The target is a LysR family substrate-binding domain-containing protein from Gilliamella, possibly a single domain of it.

Target sequence: MWLEQFSNCSPNCEIRLNHLPSSIQIDMLLEGSLQIGFVRLPVDSNLTTQSICQEMLALAIPENCHKDLSNILQKILNYYPLYQLDSNTYPCLTEQTELFLQNNQLSDHKIFVQGDMTTLLALVARGNAVAFIPQSMRQFLPVKVKLLTPEQNNIQWEIVMAWNSKINNDYRDNFIKIVNAHN

Starting minibinder sequence: MPPRRPQVRLGGVLVTPPPENPEEIREAIEQVREEARESDRLPIVVAVADPAHRLLILHLLQEVLR

This is the structural model for those sequences.
């Protein structure tokens, strides 16, 4: 539905996806060099935002993890090595993971570091790691990886789409309207 | 002028990989500024802050284009 609407209304428009830290995105949105940013709240009050999703942590575990372990987070963390991504590359995820472990008295587990999400999930698929990742990754997992979503004391954060409404851009506005129609 | 970072087209979206160090961040900033000034195409330049959400946002952008 909204996919056809954007293509029909913006035939010469090209979408380019970049990766930039939130503070950089905010500055570039204010100056007009970036049209749309996807960031975690909070953002500068001079920017307009719209919620995209409420995100939460989930534990990536091997598909063959025994059912008796999968309901008991502490037993899983005692059985499998716990991995985390590099905090310089994945600052939001690693910050939220460390907070979750602290809030749940699980900070005494050794944490191994992997710099790359794809390699981390391959380790999990082979039964050699568990790791906290965003629950929204569920639709993109390798076949031999499943998610366990903690039921208590989980960490949630909000991802927003942000833009500078003081800068005129009809193509950006059409994109935003289409996203709004899909919620 | 720094070299252009590589781009890959995925479902109609041009994607630049996440920077892995401060030098690559500087290169990414300059490329986005150059992209914003290009007049022969009408780009919507989009950024995601945490690469852990890269696939979610890419999926959203591809849904917009279809």
């Amino acid at each position: 539905m909204w996919l056809e609407q954007f293509s029909n209304c913006s035939p010469n428009c090209e979408i380019r996806l970049n990766h930039l830290p939130s503070s950089i995105q905010i500055d570039m949105l204010l100056e007009g060099s970036l049209q749309i940013g996807f960031v975690r709240l909070p953002v500068d009050s001079n920017l307009t935002t719209q919620s995209i999703c409420q995100e939460m942590l989930a534990l990536a575990i091997p598909e063959n993890c025994h059912k008796d372990l999968s309901n008991i987070l502490q037993k899983i963390l005692n059985y499998y090595p716990l991995y985390q991504l590099d905090s310089n590359t994945y600052p939001c995820l690693t910050e939220q993971t460390e907070l979750f472990l602290q809030n749940n008295q699980l900070s005494d587990h050794k944490i191994f570091v992997q710099g790359d999400m794809t390699t981390l999930l391959a380790l999990v698929a082979r039964g050699n790691a568990v790791a906290f990742i965003p629950q929204s990754m569920r639709q993109f997992l390798p076949v031999k990886v499943k998610l366990l979503t903690p039921e208590q004391n989980n960490i949630q954060w909000e991802i927003v789409m942000a833009w500078n409404s003081k800068i005129n851009n009809d193509y950006r506005d059409n994109f935003i309207k289409i996203v709004n129609a899909h919620n | 002028m720094p070299p252009r970072r590589p781009q890959v087209r995925l479902g109609g979206v041009l994607v630049t990989p996440p920077p892995e160090n401060p030098e690559e961040i500087r290169e990414a900033i300059e490329q986005v500024r150059e992209e914003a000034r290009e007049s022969d195409r009408l780009p919507i330049v989009v950024a995601v802050a945490d690469p852990a959400h890269r696939l979610l946002i890419l999926h959203l952008l591809q849904e917009v284009l279809r």

All structures here were computed, and each verdict on binding is a prediction from a modelled interface rather than a measurement.

The first variant changed H to Q at position 59, and predicted binding was essentially unchanged. Both side chains lay against the target's F140 from the binder's second helix, so the histidine ring seemed dispensable. The starting design was retained.

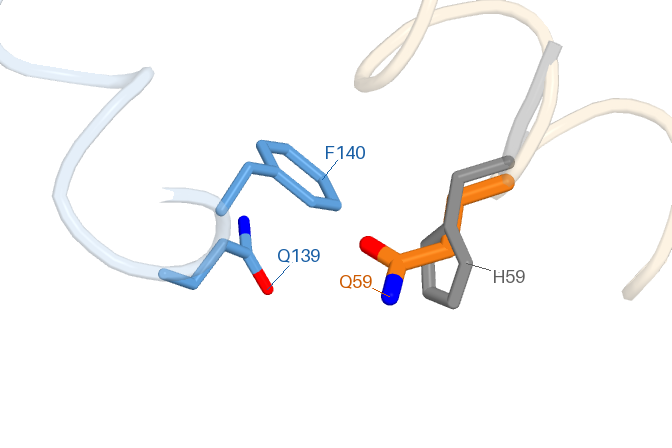
H to Q at position 59 near the target's Q139 and F140, with the old side chain gray, the new one orange and target residues blue. Only one of the repeated predictions is pictured each time, with dashes for its possible hydrogen bonds; some don't hold up in repeat predictions, and the text doesn't count them.

With I to R at position 29 and L to M at position 42, the modelled interface improved. In the binder's first helix, R29 kept isoleucine's contacts with the target's I24 and M28, presumably through its aliphatic stem. M42, in a loop, rested on the target's Y171 as leucine had. These contacts did not explain the gain or single out either mutation, and both were carried forward.

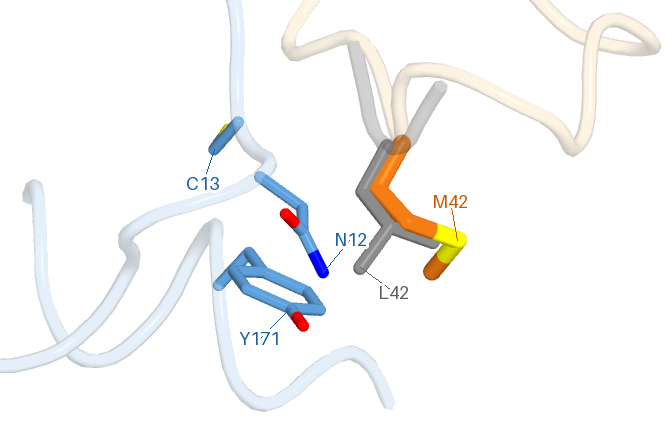
L to M at position 42, with the target's N12, C13 and Y171.

Changing D to E at position 50 was predicted to impair binding. This loop residue still touched the target's C92, but the binder's V48 lost the target's L17 and its H53 lost the target's E55. Despite new contacts elsewhere, the longer acid may have fitted poorly in this arrangement, and it was set aside.

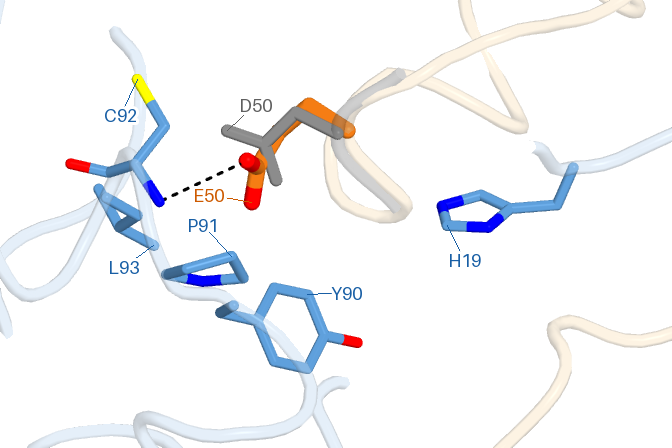
D to E at position 50, with the target's H19, Y90, C92 and L93.

L to H at position 55 made no appreciable difference to the modelled interface and was not kept. From the second helix, histidine covered the target's M137 and F140 just as leucine had, suggesting that this patch tolerated a more polar partner.

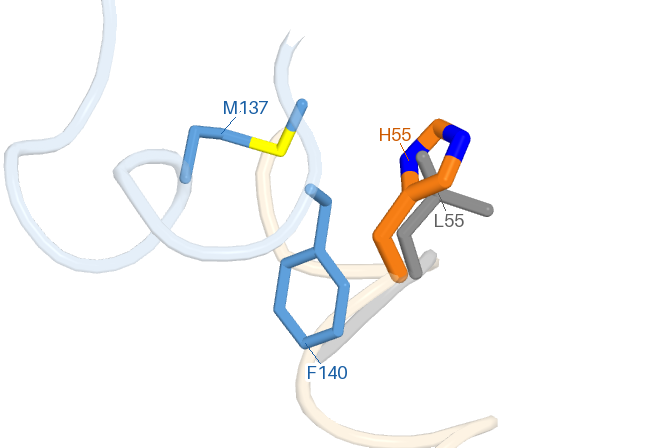
L to H at position 55, with the target's M137 and F140.

The variant with I to S at position 44 was more likely to bind, by the model, and became the best design so far. I44, in the binder's third strand, had contacted the target's F6, C13 and Y171 and made backbone hydrogen bonds with E14 and R16. Serine merely lay against E14.

However, the strand had slipped by one residue, so that the binder's V45 took over the pairing with E14 and R16. Its P22 and I25 also reached the target's N88 and T89. Removing a hydrophobic anchor probably let the strand settle into a better register.

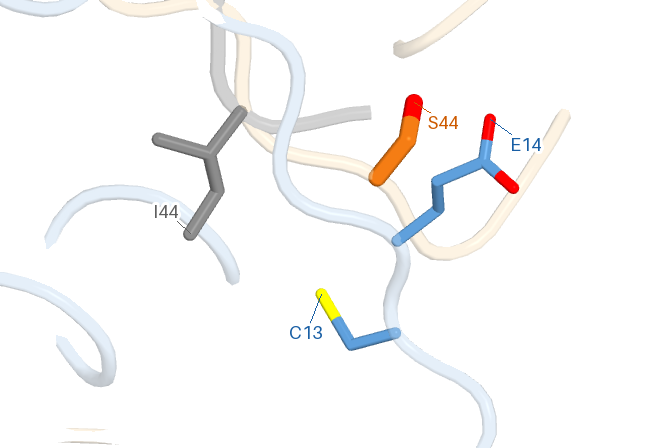
I to S at position 44, with the target's C13 and E14 and the old binder laid onto the new pose.

Combining E to K at position 35 with P to S at position 43 left predicted binding about level, and neither was adopted. In the first helix, E35 had formed a salt bridge with the target's R16 and a hydrogen bond with N18, whereas lysine put a like charge beside R16. In the loop, S43 kept proline's backbone pairing with the target's E14, lost C13 and added a hydrogen bond to Y171. The effects may have cancelled, or both may have been small.

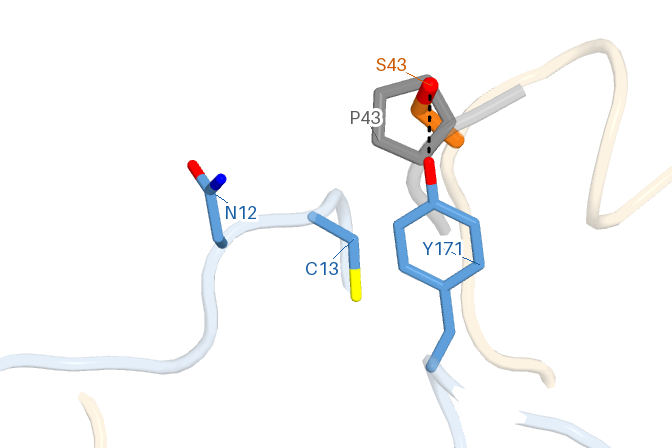
P to S at position 43, with the target's N12, C13 and Y171.

The modelled interface also held steady with R to A at position 33, E to D at position 38 and L to M at position 60. Alanine gave up a salt bridge to the target's E31, and D38 lost what had been only a glancing contact with R16. M60 met the target's F38 and I52 as leucine had. The salt bridge therefore looked inessential, at least in this combination, and the best design so far stood.

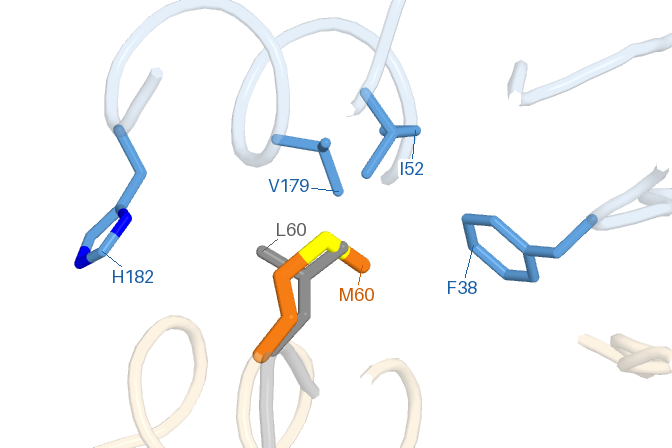
L to M at position 60, with the target's F38, I52, V179 and H182.

R to Q at position 33, P to L at position 43 and R to H at position 66 were together predicted to impair binding severely, and were discarded. Q33 lost the bridge to the target's E31, and H66 lost a marginal contact with L3. L43 reached the target's F6, I36 and F175, among others, and paired with both E14 and R16, the role V45 had held. Leucine may thus have pulled the strand out of register, although its effect was not isolated.

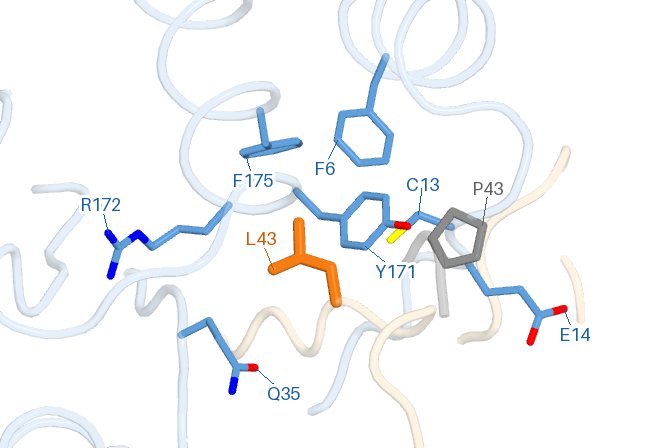
P to L at position 43, with the target's F6, E14, Y171 and F175 and the old binder laid onto the new pose.

The modelled interface deteriorated sharply with V to M at position 32 and V to F at position 48, so neither went forward. M32 stayed on the target's M28 while trading N18 for L34. V48, in the third strand, had nestled among the target's N18, H19, L20, Q25 and L34, with backbone hydrogen bonds to I36 and F38. Phenylalanine retained only H19. The likeliest reading was that the ring was too large for this enclosed site.

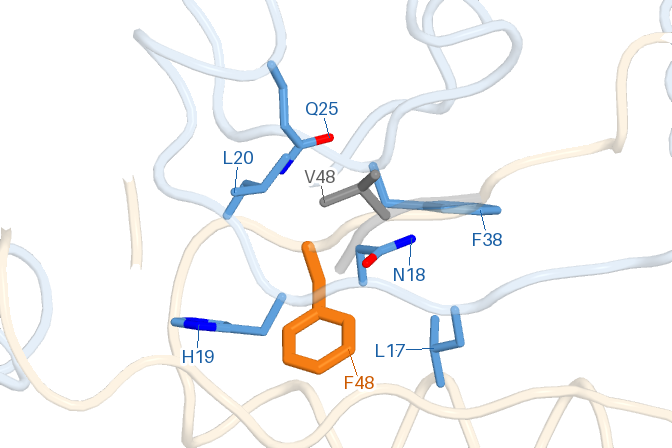
V to F at position 48, with the target's N18, H19, L20, Q25 and F38 and the old binder laid onto the new pose.

A variant with R to E at position 4, Q to M at position 31 and D to S at position 50 was much less likely to bind, by the model, and was dropped. E4 removed a like charge near the target's R16 but made no lasting contact, and residue 31 only grazed N18 either way. In the shifted register, D50 had hydrogen-bonded to the target's S22 and paired with the F38 backbone. Serine kept none of these bonds, which made it the main suspect.

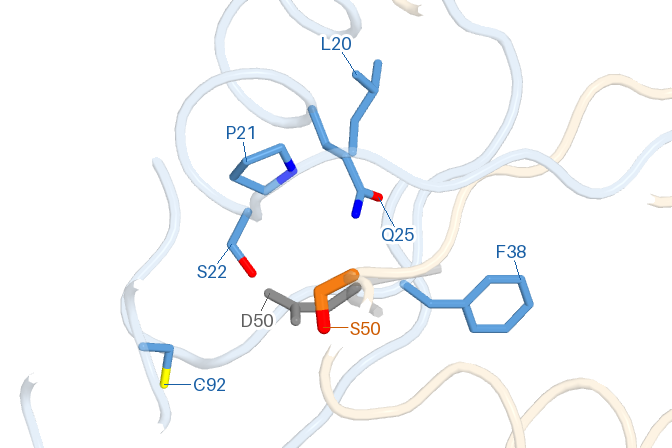
D to S at position 50, with the target's S22, Q25, F38 and C92.

D to E at position 50, R to Q at position 54 and V to L at position 64 were together predicted to improve binding, and all were carried forward. E50 gave up the backbone pairing with the target's F38 but kept the hydrogen bonds to S22 and packed against S22 and C92. In the second helix, Q54 remained on the target's H19, while L64 exchanged I178 for F175 and kept V179 and H182. Glutamate alone had been unfavorable before the strand slipped, so either the new register suited it or its companions outweighed its cost.

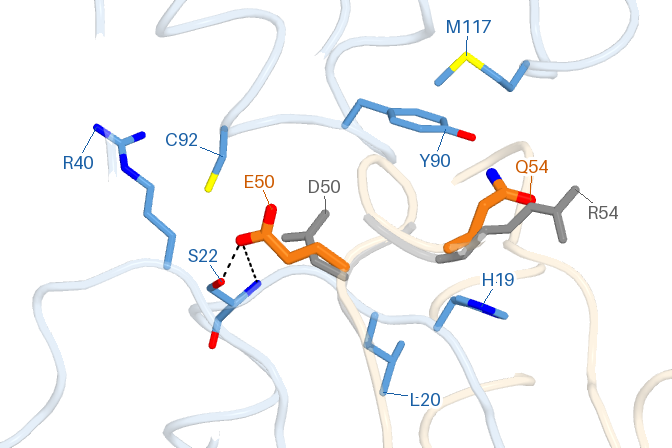
D to E at position 50 and R to Q at position 54, with the target's H19, S22, R40 and C92.

With E to G at position 35, A to K at position 36 and A to R at position 47, the modelled interface deteriorated greatly, and the variant was set aside. Glycine lost the salt bridge to the target's R16, while K36 reached E31 and G32 where alanine had only brushed S33. A47 had paired with the target's R16 and N18 and sat against I36 and F38. Arginine paired with Q35 and I36 instead, bringing its charge near R16, and the whole pose shifted. A long cation probably could not occupy alanine's tight, nonpolar site.

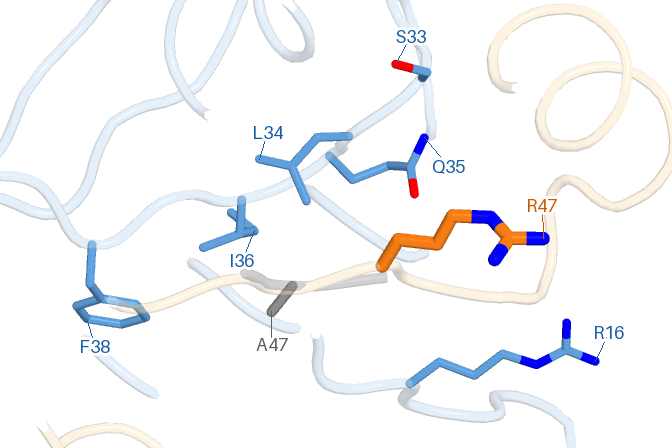
A to R at position 47, with the target's R16, L34, Q35, I36 and F38.

L to D at position 14 with V to I at position 46 was predicted to weaken binding and was not retained. D14, in the second strand, preserved the backbone bonds to the target's I15 and L17 but placed an acid beside the target's E14, which lost its salt bridge with the binder's R9. I46 kept valine's contacts and added the target's R16. Charge repulsion seemed the more plausible cause.

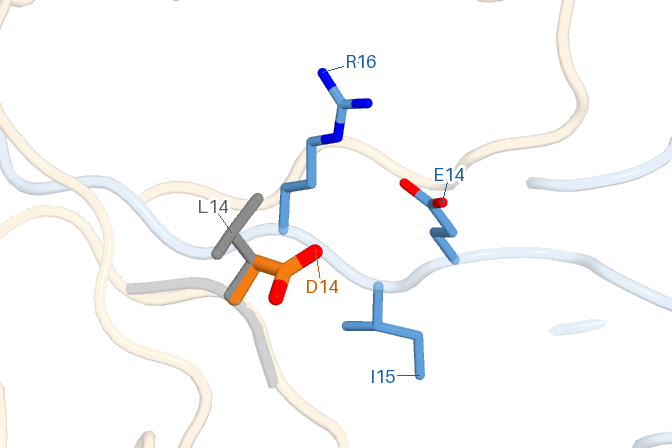
L to D at position 14, with the target's E14, I15 and R16.

The reversal of S to I at position 44 made the design far less likely to bind, by the model, so serine stayed. Isoleucine packed against the target's C13, Y171 and F175 and reclaimed the pairing with E14 and R16, while the binder's E20 and P22 lost the target's D116 and N88. Richer local packing apparently came at the price of the old register.

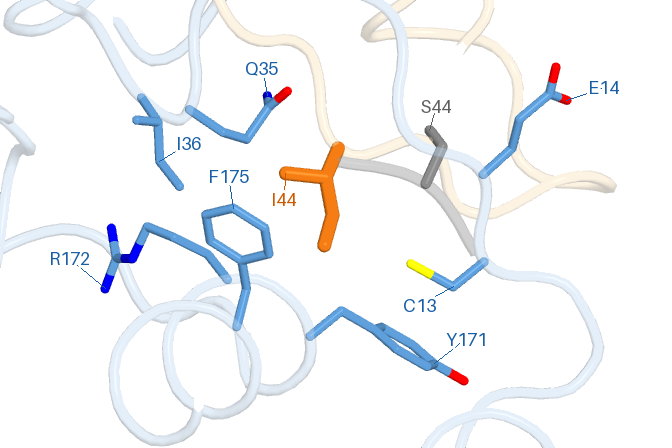
S to I at position 44, with the target's C13, E14, Y171 and F175 and the old binder laid onto the new pose.

The modelled interface deteriorated with P to E at position 51. Proline had touched the target's H19, L20 and Y90, whereas glutamate held only Y90, and the binder's contacts with N88 and T89 disappeared. A new salt bridge from the binder's E50 to the target's R40 did not compensate. Proline, which was kept, probably supplied both a compact surface and loop rigidity.

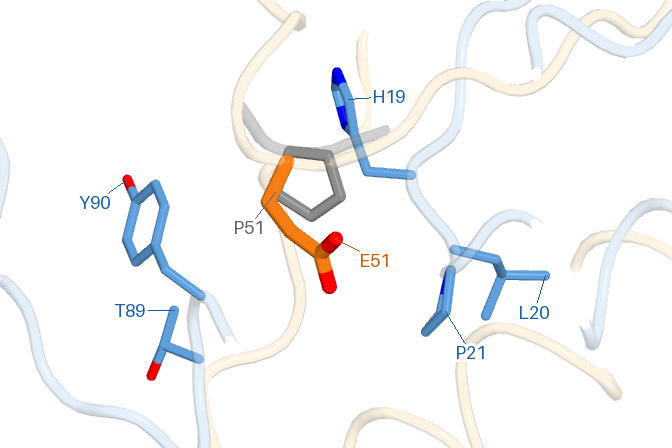
P to E at position 51, with the target's H19, L20, T89 and Y90.

Predicted binding was little affected by L to I at position 61. Isoleucine, in the second helix, kept the target's L17 and F175 and added I15. This hydrophobic patch seemed to accept either isomer, and leucine remained.

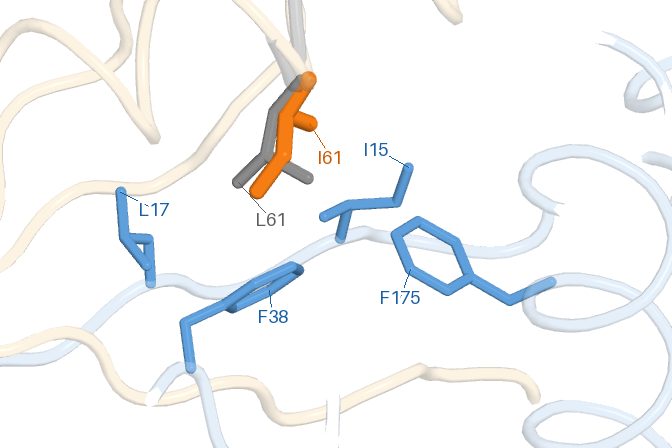
L to I at position 61, with the target's I15, L17, F38 and F175.

P to D at position 17, V to I at position 46 and A to Y at position 49 were predicted to impair binding greatly, and none was kept. Loop residue 17 only skimmed the target's H19 before and after, and I46 kept its backbone bonds to Q35 and I36. Y49 still paired with the target's N18 and L20 and added packing on L17 and H19, but the binder's A28 lost L20. Crowding by tyrosine was possible, though the contacts did not clearly explain so large a drop.

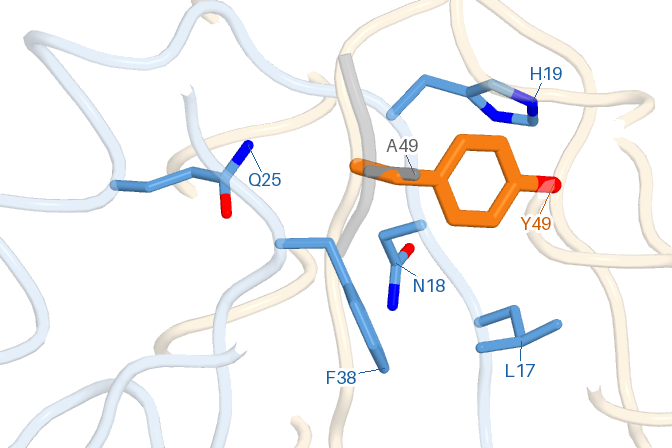
A to Y at position 49, with the target's L17, N18, H19, Q25 and F38.

The variant with A to V at position 36, I to E at position 57 and L to F at position 61 was less likely to bind, by the model, and was not adopted. V36 packed more fully on the target's S33 and reached Q35. E57 replaced a hydrocarbon with a charge against the target's F38, and F61 kept F175 but traded L17 for W2. The binder's A47 and L60 both lost F38, suggesting a disturbed hydrophobic core, though no single mutation could be blamed.

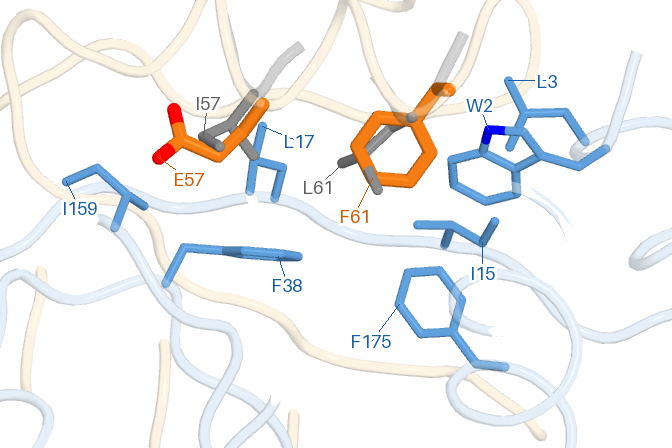
I to E at position 57 and L to F at position 61, with the target's W2, L17, F38 and F175.

The best design overall carried I to R at position 29, L to M at position 42, I to S at position 44, D to E at position 50, R to Q at position 54 and V to L at position 64. It had a confidently modelled interface and was predicted to bind far better than the start.

Final sequence: MPPRRPQVRLGGVLVTPPPENPEEIREAREQVREEARESDRMPSVVAVAEPAHQLLILHLLQELLR

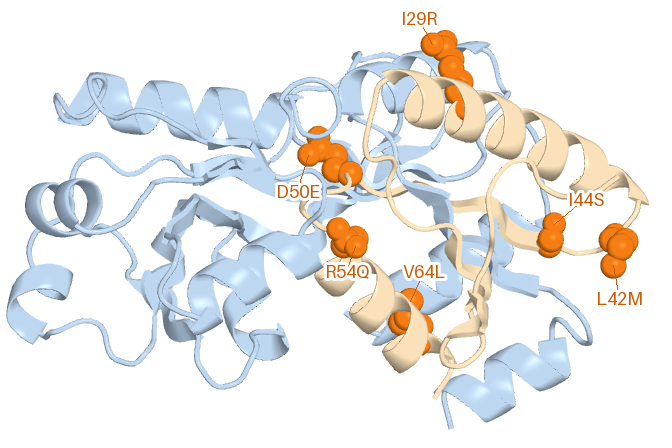
The final complex, with the target pale blue, the binder pale orange and side chains that differ from the start as orange spheres.

For this target, the predictions favored a binder strand, residues 45 to 49, hydrogen-bonded between the target's E14 to L20 stretch and its Q35 to F38 stretch. Serine at binder position 44 was the best-supported choice, apparently because it set the register. Large hydrophobic residues at 43 or 44 were best avoided, and the compact A47, V48 and A49 fared better than variants with bulk or charge there.

In the following loop, the predictions favored an acid at 50 able to hydrogen-bond with the target's S22, and proline at 51. They also favored aliphatic side chains at 57, 60, 61 and 64 over the target's hydrophobic surface around L17, F38 and F175, while 55 and 59 tolerated polar replacements. Variants that put an acid at binder position 14, beside the target's E14, or at 57, against its F38, were disfavored, though neither mutation was tested alone.